Q: The target is competence protein ComFB, with this sequence: MENNLHLKNYTEILIDEAIEKLWSEMEDICKCQRCYYDTKAIALNHLPSKYTVTTKGEVYTKINNFRNQIQVDVMKEVMKAIMTVSEHCSHNPEEAVKY

The starting minibinder is: DALSEEFLNAFKKVREFVREMAEEMVEYNKKVRKRKKKKKKRARRIIKSIKKTMKKVGEDLFENIMRQSANEEEAREMYEEFEEDIEEAADKMQ

A model of the two together, with the target as the first chain:
């Protein structure tokens, strides 16, 4: 019997999605790799983790249910993280390092 | 068909999102006003972009909640409350 179980933190997945969406709508902020991970780290530290053991097929169903429960909190904390990183960032968006 | 506690809590969280984001922008704007003229100009463009995004996110979150649960009459009342929150936030962020 083969084991196809995976350990996932659904909160991290939702944070990645939120950053991608919000950055696509924002102008004049630095979107380099360092700013991405700084944003993600701040948001992760302000949101509860949701580690779940799952199989491949269950990921989509379970993450959608979890998304509906926490989406407002995720968007709030990611927006706050983006503002914090933007406040301290000295990068020129035209000179941002590609990643 | 009565509103569930989960739905009411979700609506409350969207209202808190709008209010909290407006407060964060006020604090951010205070820090920007202390900057040199050149840095202030760039920061104001960033603030404008963030304001636009916060409004859109709030509206998207609200519509997603309304699409899932509310009956027509309750949705209308909640929509009016949400619009007032958006207007108050916009005034505060001026």
């Amino acid at each position: 019997m083969e084991n196809n179980l995976h350990l996932k933190n659904y909160t991290e997945i939702l944070i990645d999605e939120a950053i991608e969406k919000l950055w696509s709508e924002m102008e004049d902020i630095c979107k380099c790799q360092r700013c991405y991970y700084d944003t993600k780290a701040i948001a992760l530290n302000h949101l509860p983790s949701k580690y779940t053991v799952t199989t491949k097929g269950e990921v989509y169903t379970k993450i959608n249910n979890f998304r509906n429960q926490i989406q407002v909190d995720v968007m709030k904390e990611v927006m706050k993280a983006i503002m914090t990183v933007s406040e301290h960032c000295s990068h020129n968006p035209e000179e941002a390092v590609k990643y | 068909d009565a509103l569930s506690e989960e739905f009411l809590n979700a609506f409350k969280k969207v209202r808190e999102f709008v209010r909290e984001m407006a407060e964060e922008m006020v604090e951010y704007n205070k820090k920007v006003r202390k900057r040199k003229k050149k840095k202030k100009k760039r920061a104001r463009r960033i603030i404008k972009s963030i304001k636009k995004t916060m409004k859109k996110v709030g509206e998207d979150l609200f519509e997603n909640i309304m699409r899932q649960s509310a009956n027509e009459e309750e949705a209308r009342e909640m929509y009016e409350e949400f619009e007032e929150d958006i207007e108050e936030a916009a005034d505060k962020m001026q």

A: Every structure and binding outcome here is predicted, not measured.

Q: Is a candidate with binder edits Y28N and D60L worth synthesizing for tighter binding?

A: No, it is predicted to bind far worse. Binder Y28, on helix 1, lies against target M83 and E87 and hydrogen-bonds to S86, while binder D60 only grazes target K21. No reliable complex emerges. Losing the ring may be costly, but neither edit is isolated.

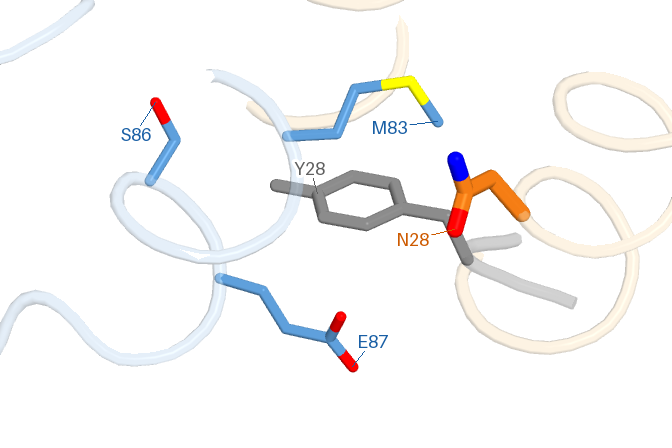
Y28N near target M83, S86 and E87, with the old side chain gray, the new one orange and target residues blue. Here and below, any dashes link polar atoms that lie close in one sampled model; the discussion ignores those that don't recur across predictions.

Q: Do F17L and S49T improve binding?

A: No, predicted binding worsens. Binder F17 covers target M75 and K76; leucine meets V72, K76 and M79 in a shifted pose. Threonine keeps serine's hydrogen bond to the target's E27 backbone, but binder R45 loses its salt bridge to target D28.

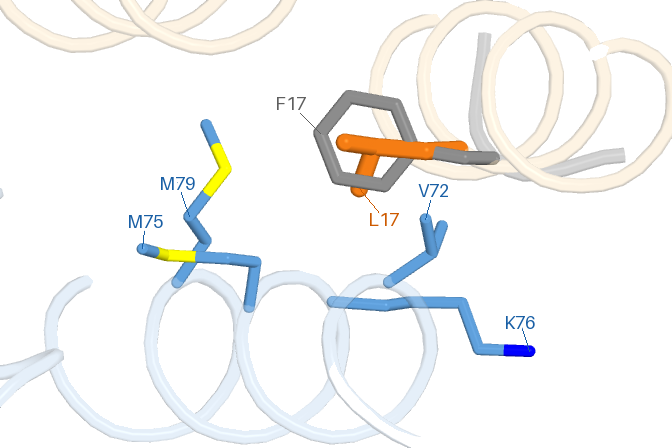
F17L beside target V72, M75, K76 and M79.

Q: Are Y28M, R45Q, I50Y and L61F deleterious together?

A: Yes, severely, by prediction. In the incumbent, Y28 and I50 share target M83, R45 pairs with target D28, and L61 touches target V72. The edits remove a ring and a charge and add bulk elsewhere, but with no dependable placement the cause stays open.

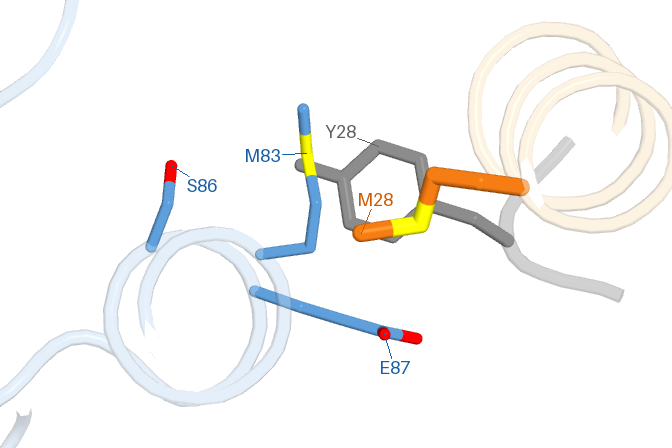
Y28M near target M83, S86 and E87.

Q: Does a candidate with K31R, S49Q and D60E retain less affinity than the incumbent?

A: No, it is predicted to hold more and becomes the incumbent. Binder R31 keeps lysine's salt bridge to target E87. On helix 2, Q49 retains the bond to the target's E27 backbone, adding contact with M26 and hydrogen bonds to D28. Binder E60 forms a salt bridge with target K21, which aspartate hardly reaches. Longer side chains plausibly help, though the credit cannot be divided.

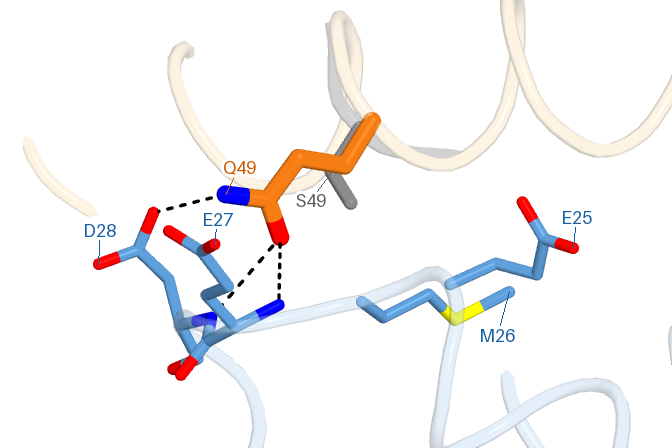
S49Q beside target E25, M26, E27 and D28.

Q: Is binding preserved, improved or reduced following E24L, Y28H, R42I and M54Y?

A: Greatly reduced in the prediction, with no trustworthy pose. The incumbent sets E24 against target K80 and M83, Y28 against target M83 and E87, and M54 against target M79. Its R42 hydrogen-bonds to the target's D28 backbone, which an isoleucine side chain cannot do. Any of these edits could contribute.

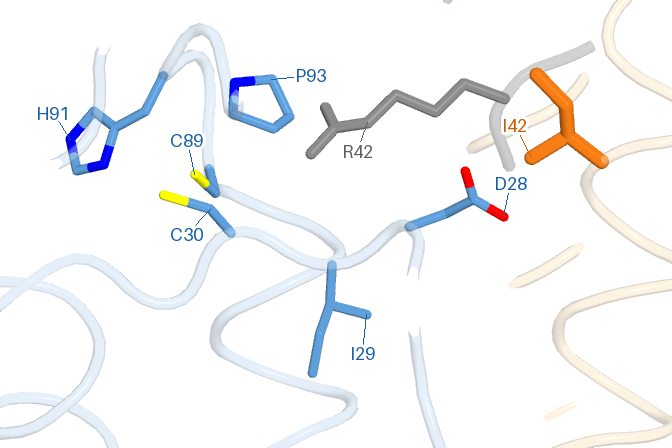
R42I laid onto the earlier pose, near target D28, H91 and P93.

Q: Do K13L, I46A and M54A make a poorer binder?

A: Yes, a far poorer one is predicted, without a credible complex. Leucine cannot replace binder K13's salt bridge to target D73. The alanines shorten side chains that rest on target D28, I29 and M79, probably leaving gaps.

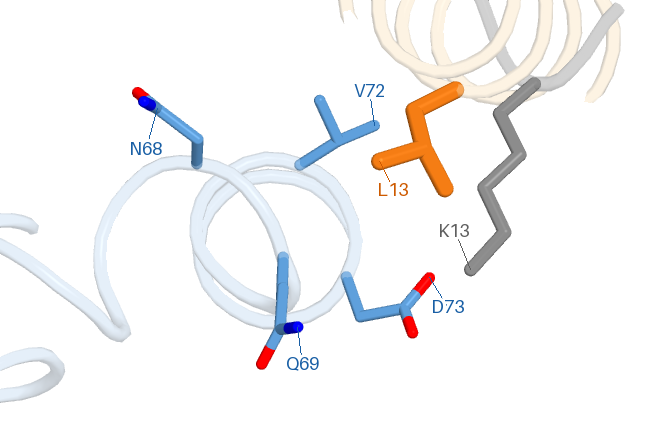
K13L near target N68, Q69, V72 and D73.

Q: Is the E24D, K56E candidate worth making for tighter binding?

A: No, expect much weaker binding. Binder D24 trades glutamate's packing against target K80 and M83 for a salt bridge to K80. K56E replaces a salt bridge to target E25 with neighbouring negative charges, which likely repel. Binder Y28 also loses its bond to target S86.

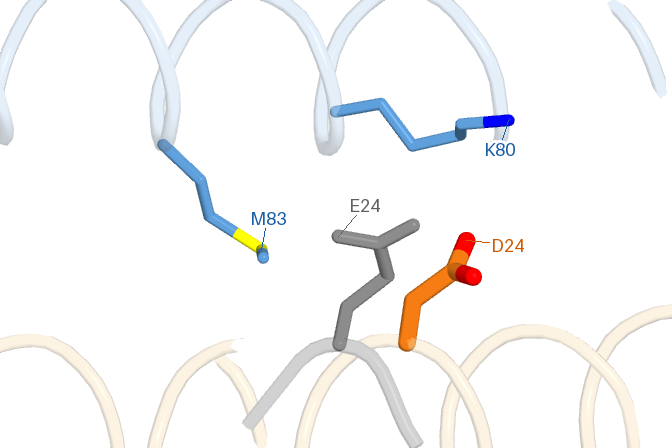
E24D beside target K80 and M83.

Q: Do A10S and I86L improve binding?

A: Yes, predicted binding improves, and both edits join the incumbent. Neither binder position, on helices 1 and 3 respectively, touches the target steadily before or after, and binder T53 loses contact with target M79. The contacts do not explain this gain.

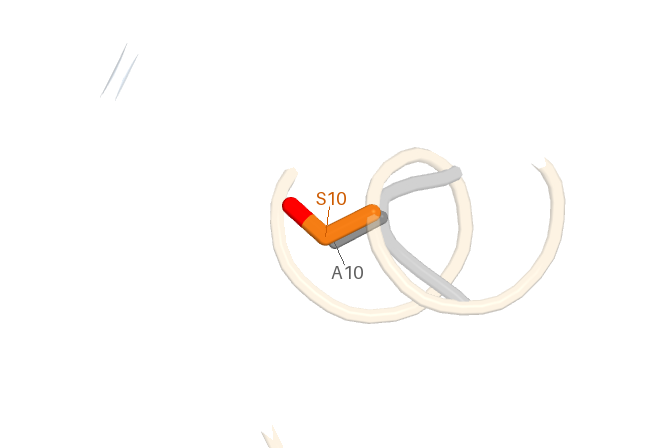
A10S, with no target residue close enough to draw.

Q: Is combining M21D, R31L and R35H deleterious?

A: Yes, the computed loss is large. Binder M21 sits against target M79 and K80, while binder R31 and R35 engage target E87. None of the replacements keeps a steady contact, and the pose moves. A charge facing methionine and the removal of E87's positive partners are both plausible causes.

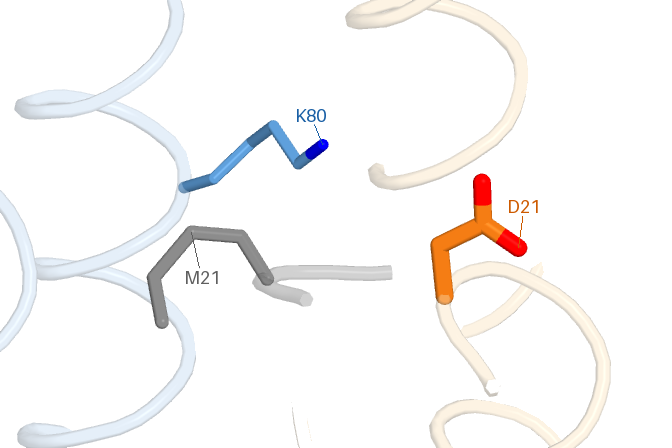
M21D near target K80, with the old binder laid onto the new pose.

Q: Does a binder carrying Y28F, R35K, Q49K and E87K retain less affinity?

A: Yes, it is modelled to retain less. Binder F28 keeps the ring's packing but lacks the hydroxyl that bonds to target S86, and K35 lets go of target E87. Binder K49 exchanges glutamine's hydrogen bonds for a salt bridge to target E27. The binder's own position 87 makes no lasting contact either way.

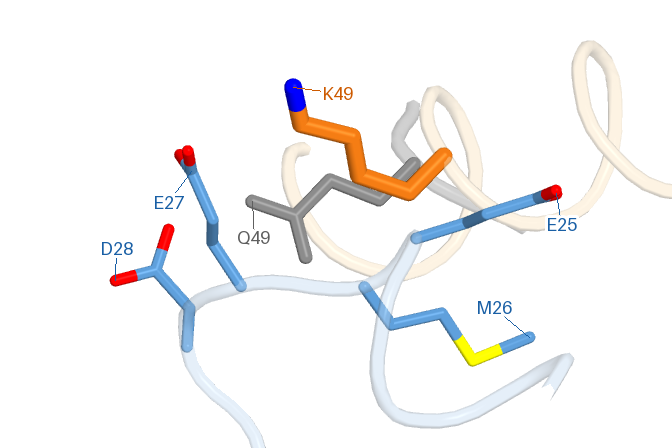
Q49K beside target E25, M26, E27 and D28.

Q: Following Y28F and L61Q, is binding preserved, improved or reduced?

A: Predicted binding is reduced. The ring again stays on target M83 and E87 without the S86 bond, and glutamine touches target V72 as leucine does. Elsewhere, binder K13 slips off V72 and binder T53 leaves target E25 while gaining M79.

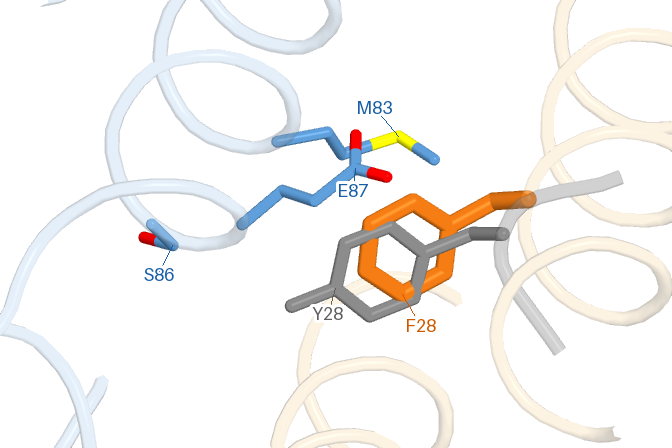
Y28F beside target M83, S86 and E87.

Q: Is the F17L, E24Y, R45Y, E60A candidate a poorer binder than the incumbent?

A: Yes, far poorer by prediction. Binder L17 keeps target V72 and K76 but loses phenylalanine's contacts with M75 and M79. The tyrosines hydrogen-bond to target T84 and D28, yet the salt bridges from binder positions 45 and 60 to target D28 and K21 disappear. The new bonds apparently cannot compensate.

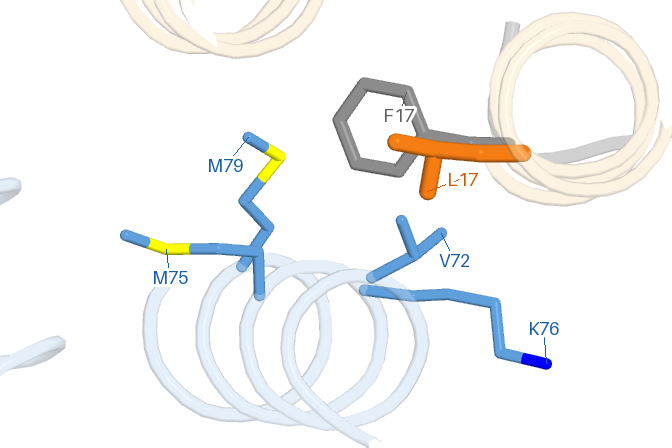
F17L near target V72, M75, K76 and M79.

Q: Would M25I, Y28F, T53L and L61Q be worth synthesizing together?

A: Likely yes: predicted binding is better, and this becomes the incumbent. Binder L53 keeps threonine's contacts with target E25 and M26 and adds L22, whereas binder I25 only brushes target M83, where methionine packs. Binder F28 and Q61 keep their packing, without the bond to target S86. That pair alone fares worse, so M25I, T53L or both make the difference, plausibly through leucine's added hydrophobic contact.

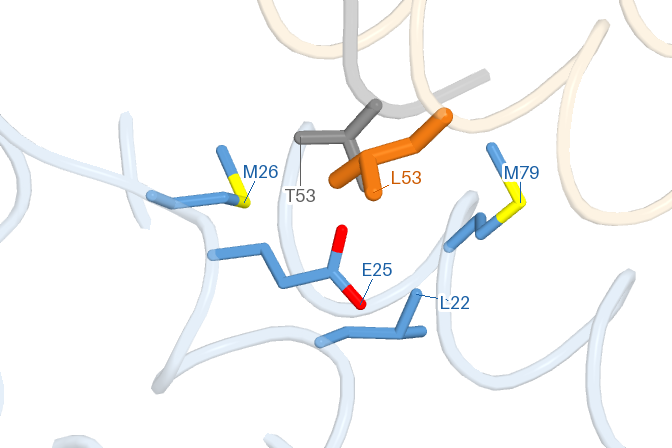
T53L beside target L22, E25, M26 and M79.

Q: Do F17S, F28V, R31D and I50Y improve binding?

A: No, predicted binding is far worse, with no convincing pose. The binder loses the rings covering target V72, K76, M79 and M83, and an acid replaces the arginine paired with target E87. Tyrosine may also crowd isoleucine's place against target M26 and M83.

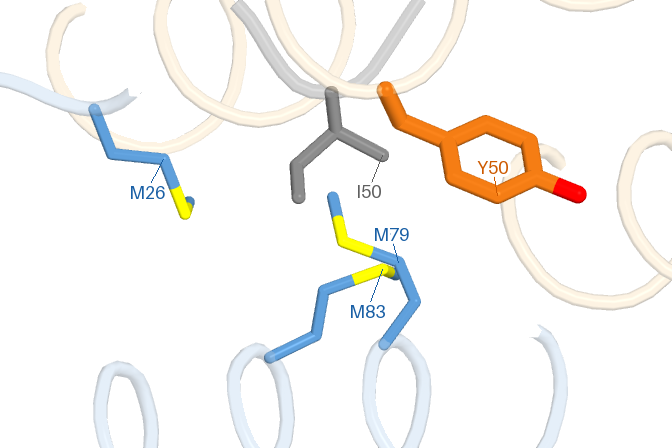
I50Y near target M26, M79 and M83.

Q: Are R35K and I50L deleterious?

A: No, they are predicted to be about neutral, so the incumbent stays. Leucine keeps isoleucine's contacts with target M26 and M83. In the binder's loop, K35 gives up arginine's salt bridge to target E87, while on helix 2 Q49 gains a hydrogen bond to target D28.

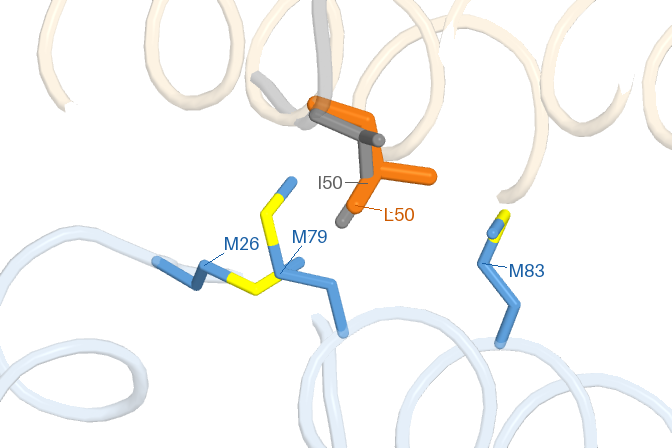
I50L beside target M26, M79 and M83.

Q: Does the M21I, S69A candidate retain less affinity?

A: No, its computed affinity is about the same, and neither edit is kept. Isoleucine, also hydrophobic, matches methionine's contacts with target K76, M79 and K80. Binder loop position 69 has no steady target contact in either form.

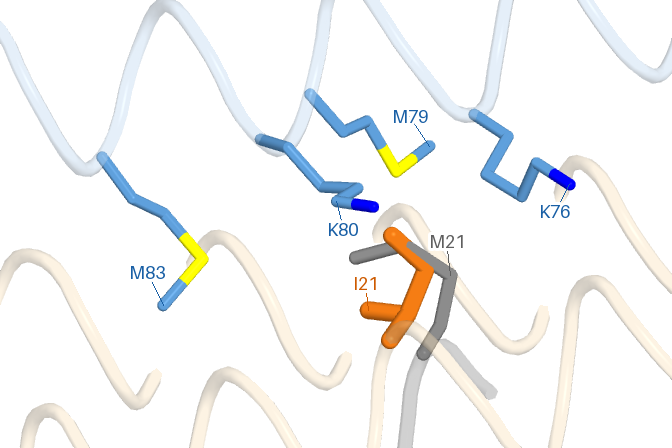
M21I beside target K76, M79, K80 and M83.

Q: Which design is best overall?

A: The one carrying A10S, M25I, Y28F, K31R, S49Q, T53L, D60E, L61Q and I86L, predicted to bind far better than the start, with a confidently modelled interface.

Its sequence is: DALSEEFLNSFKKVREFVREMAEEIVEFNKRVRKRKKKKKKRARRIIKQIKKLMKKVGEEQFENIMRQSANEEEAREMYEEFEEDLEEAADKMQ

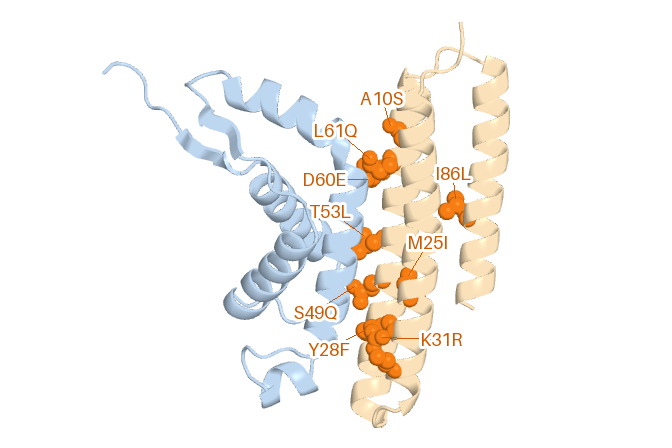
The final complex, target pale blue and binder pale orange, with side chains that differ from the start as orange spheres.

Q: What does this target want from a binder?

A: The predictions favor a hydrophobic centre. On binder helix 1, that means F17, methionine or isoleucine at 21, and tyrosine or phenylalanine at 28, following the target helix from V72 to E87. On helix 2, it means isoleucine or leucine at 50 against target M26 and M83, and probably leucine at 53 reaching target L22.

Around that centre they favor complementary polar groups: binder K13 for target D73, R31 for target E87, R45 for target D28 and K56 for target E25, with binder Q49 bonding to the target's E27 backbone.

They disfavor candidates that remove the rings at binder positions 17 or 28, put tyrosine at 50, trim 46 and 54 to alanine, or place acids at 21, 31 or 56. Since all these edits come in combinations, each single-position preference remains an inference.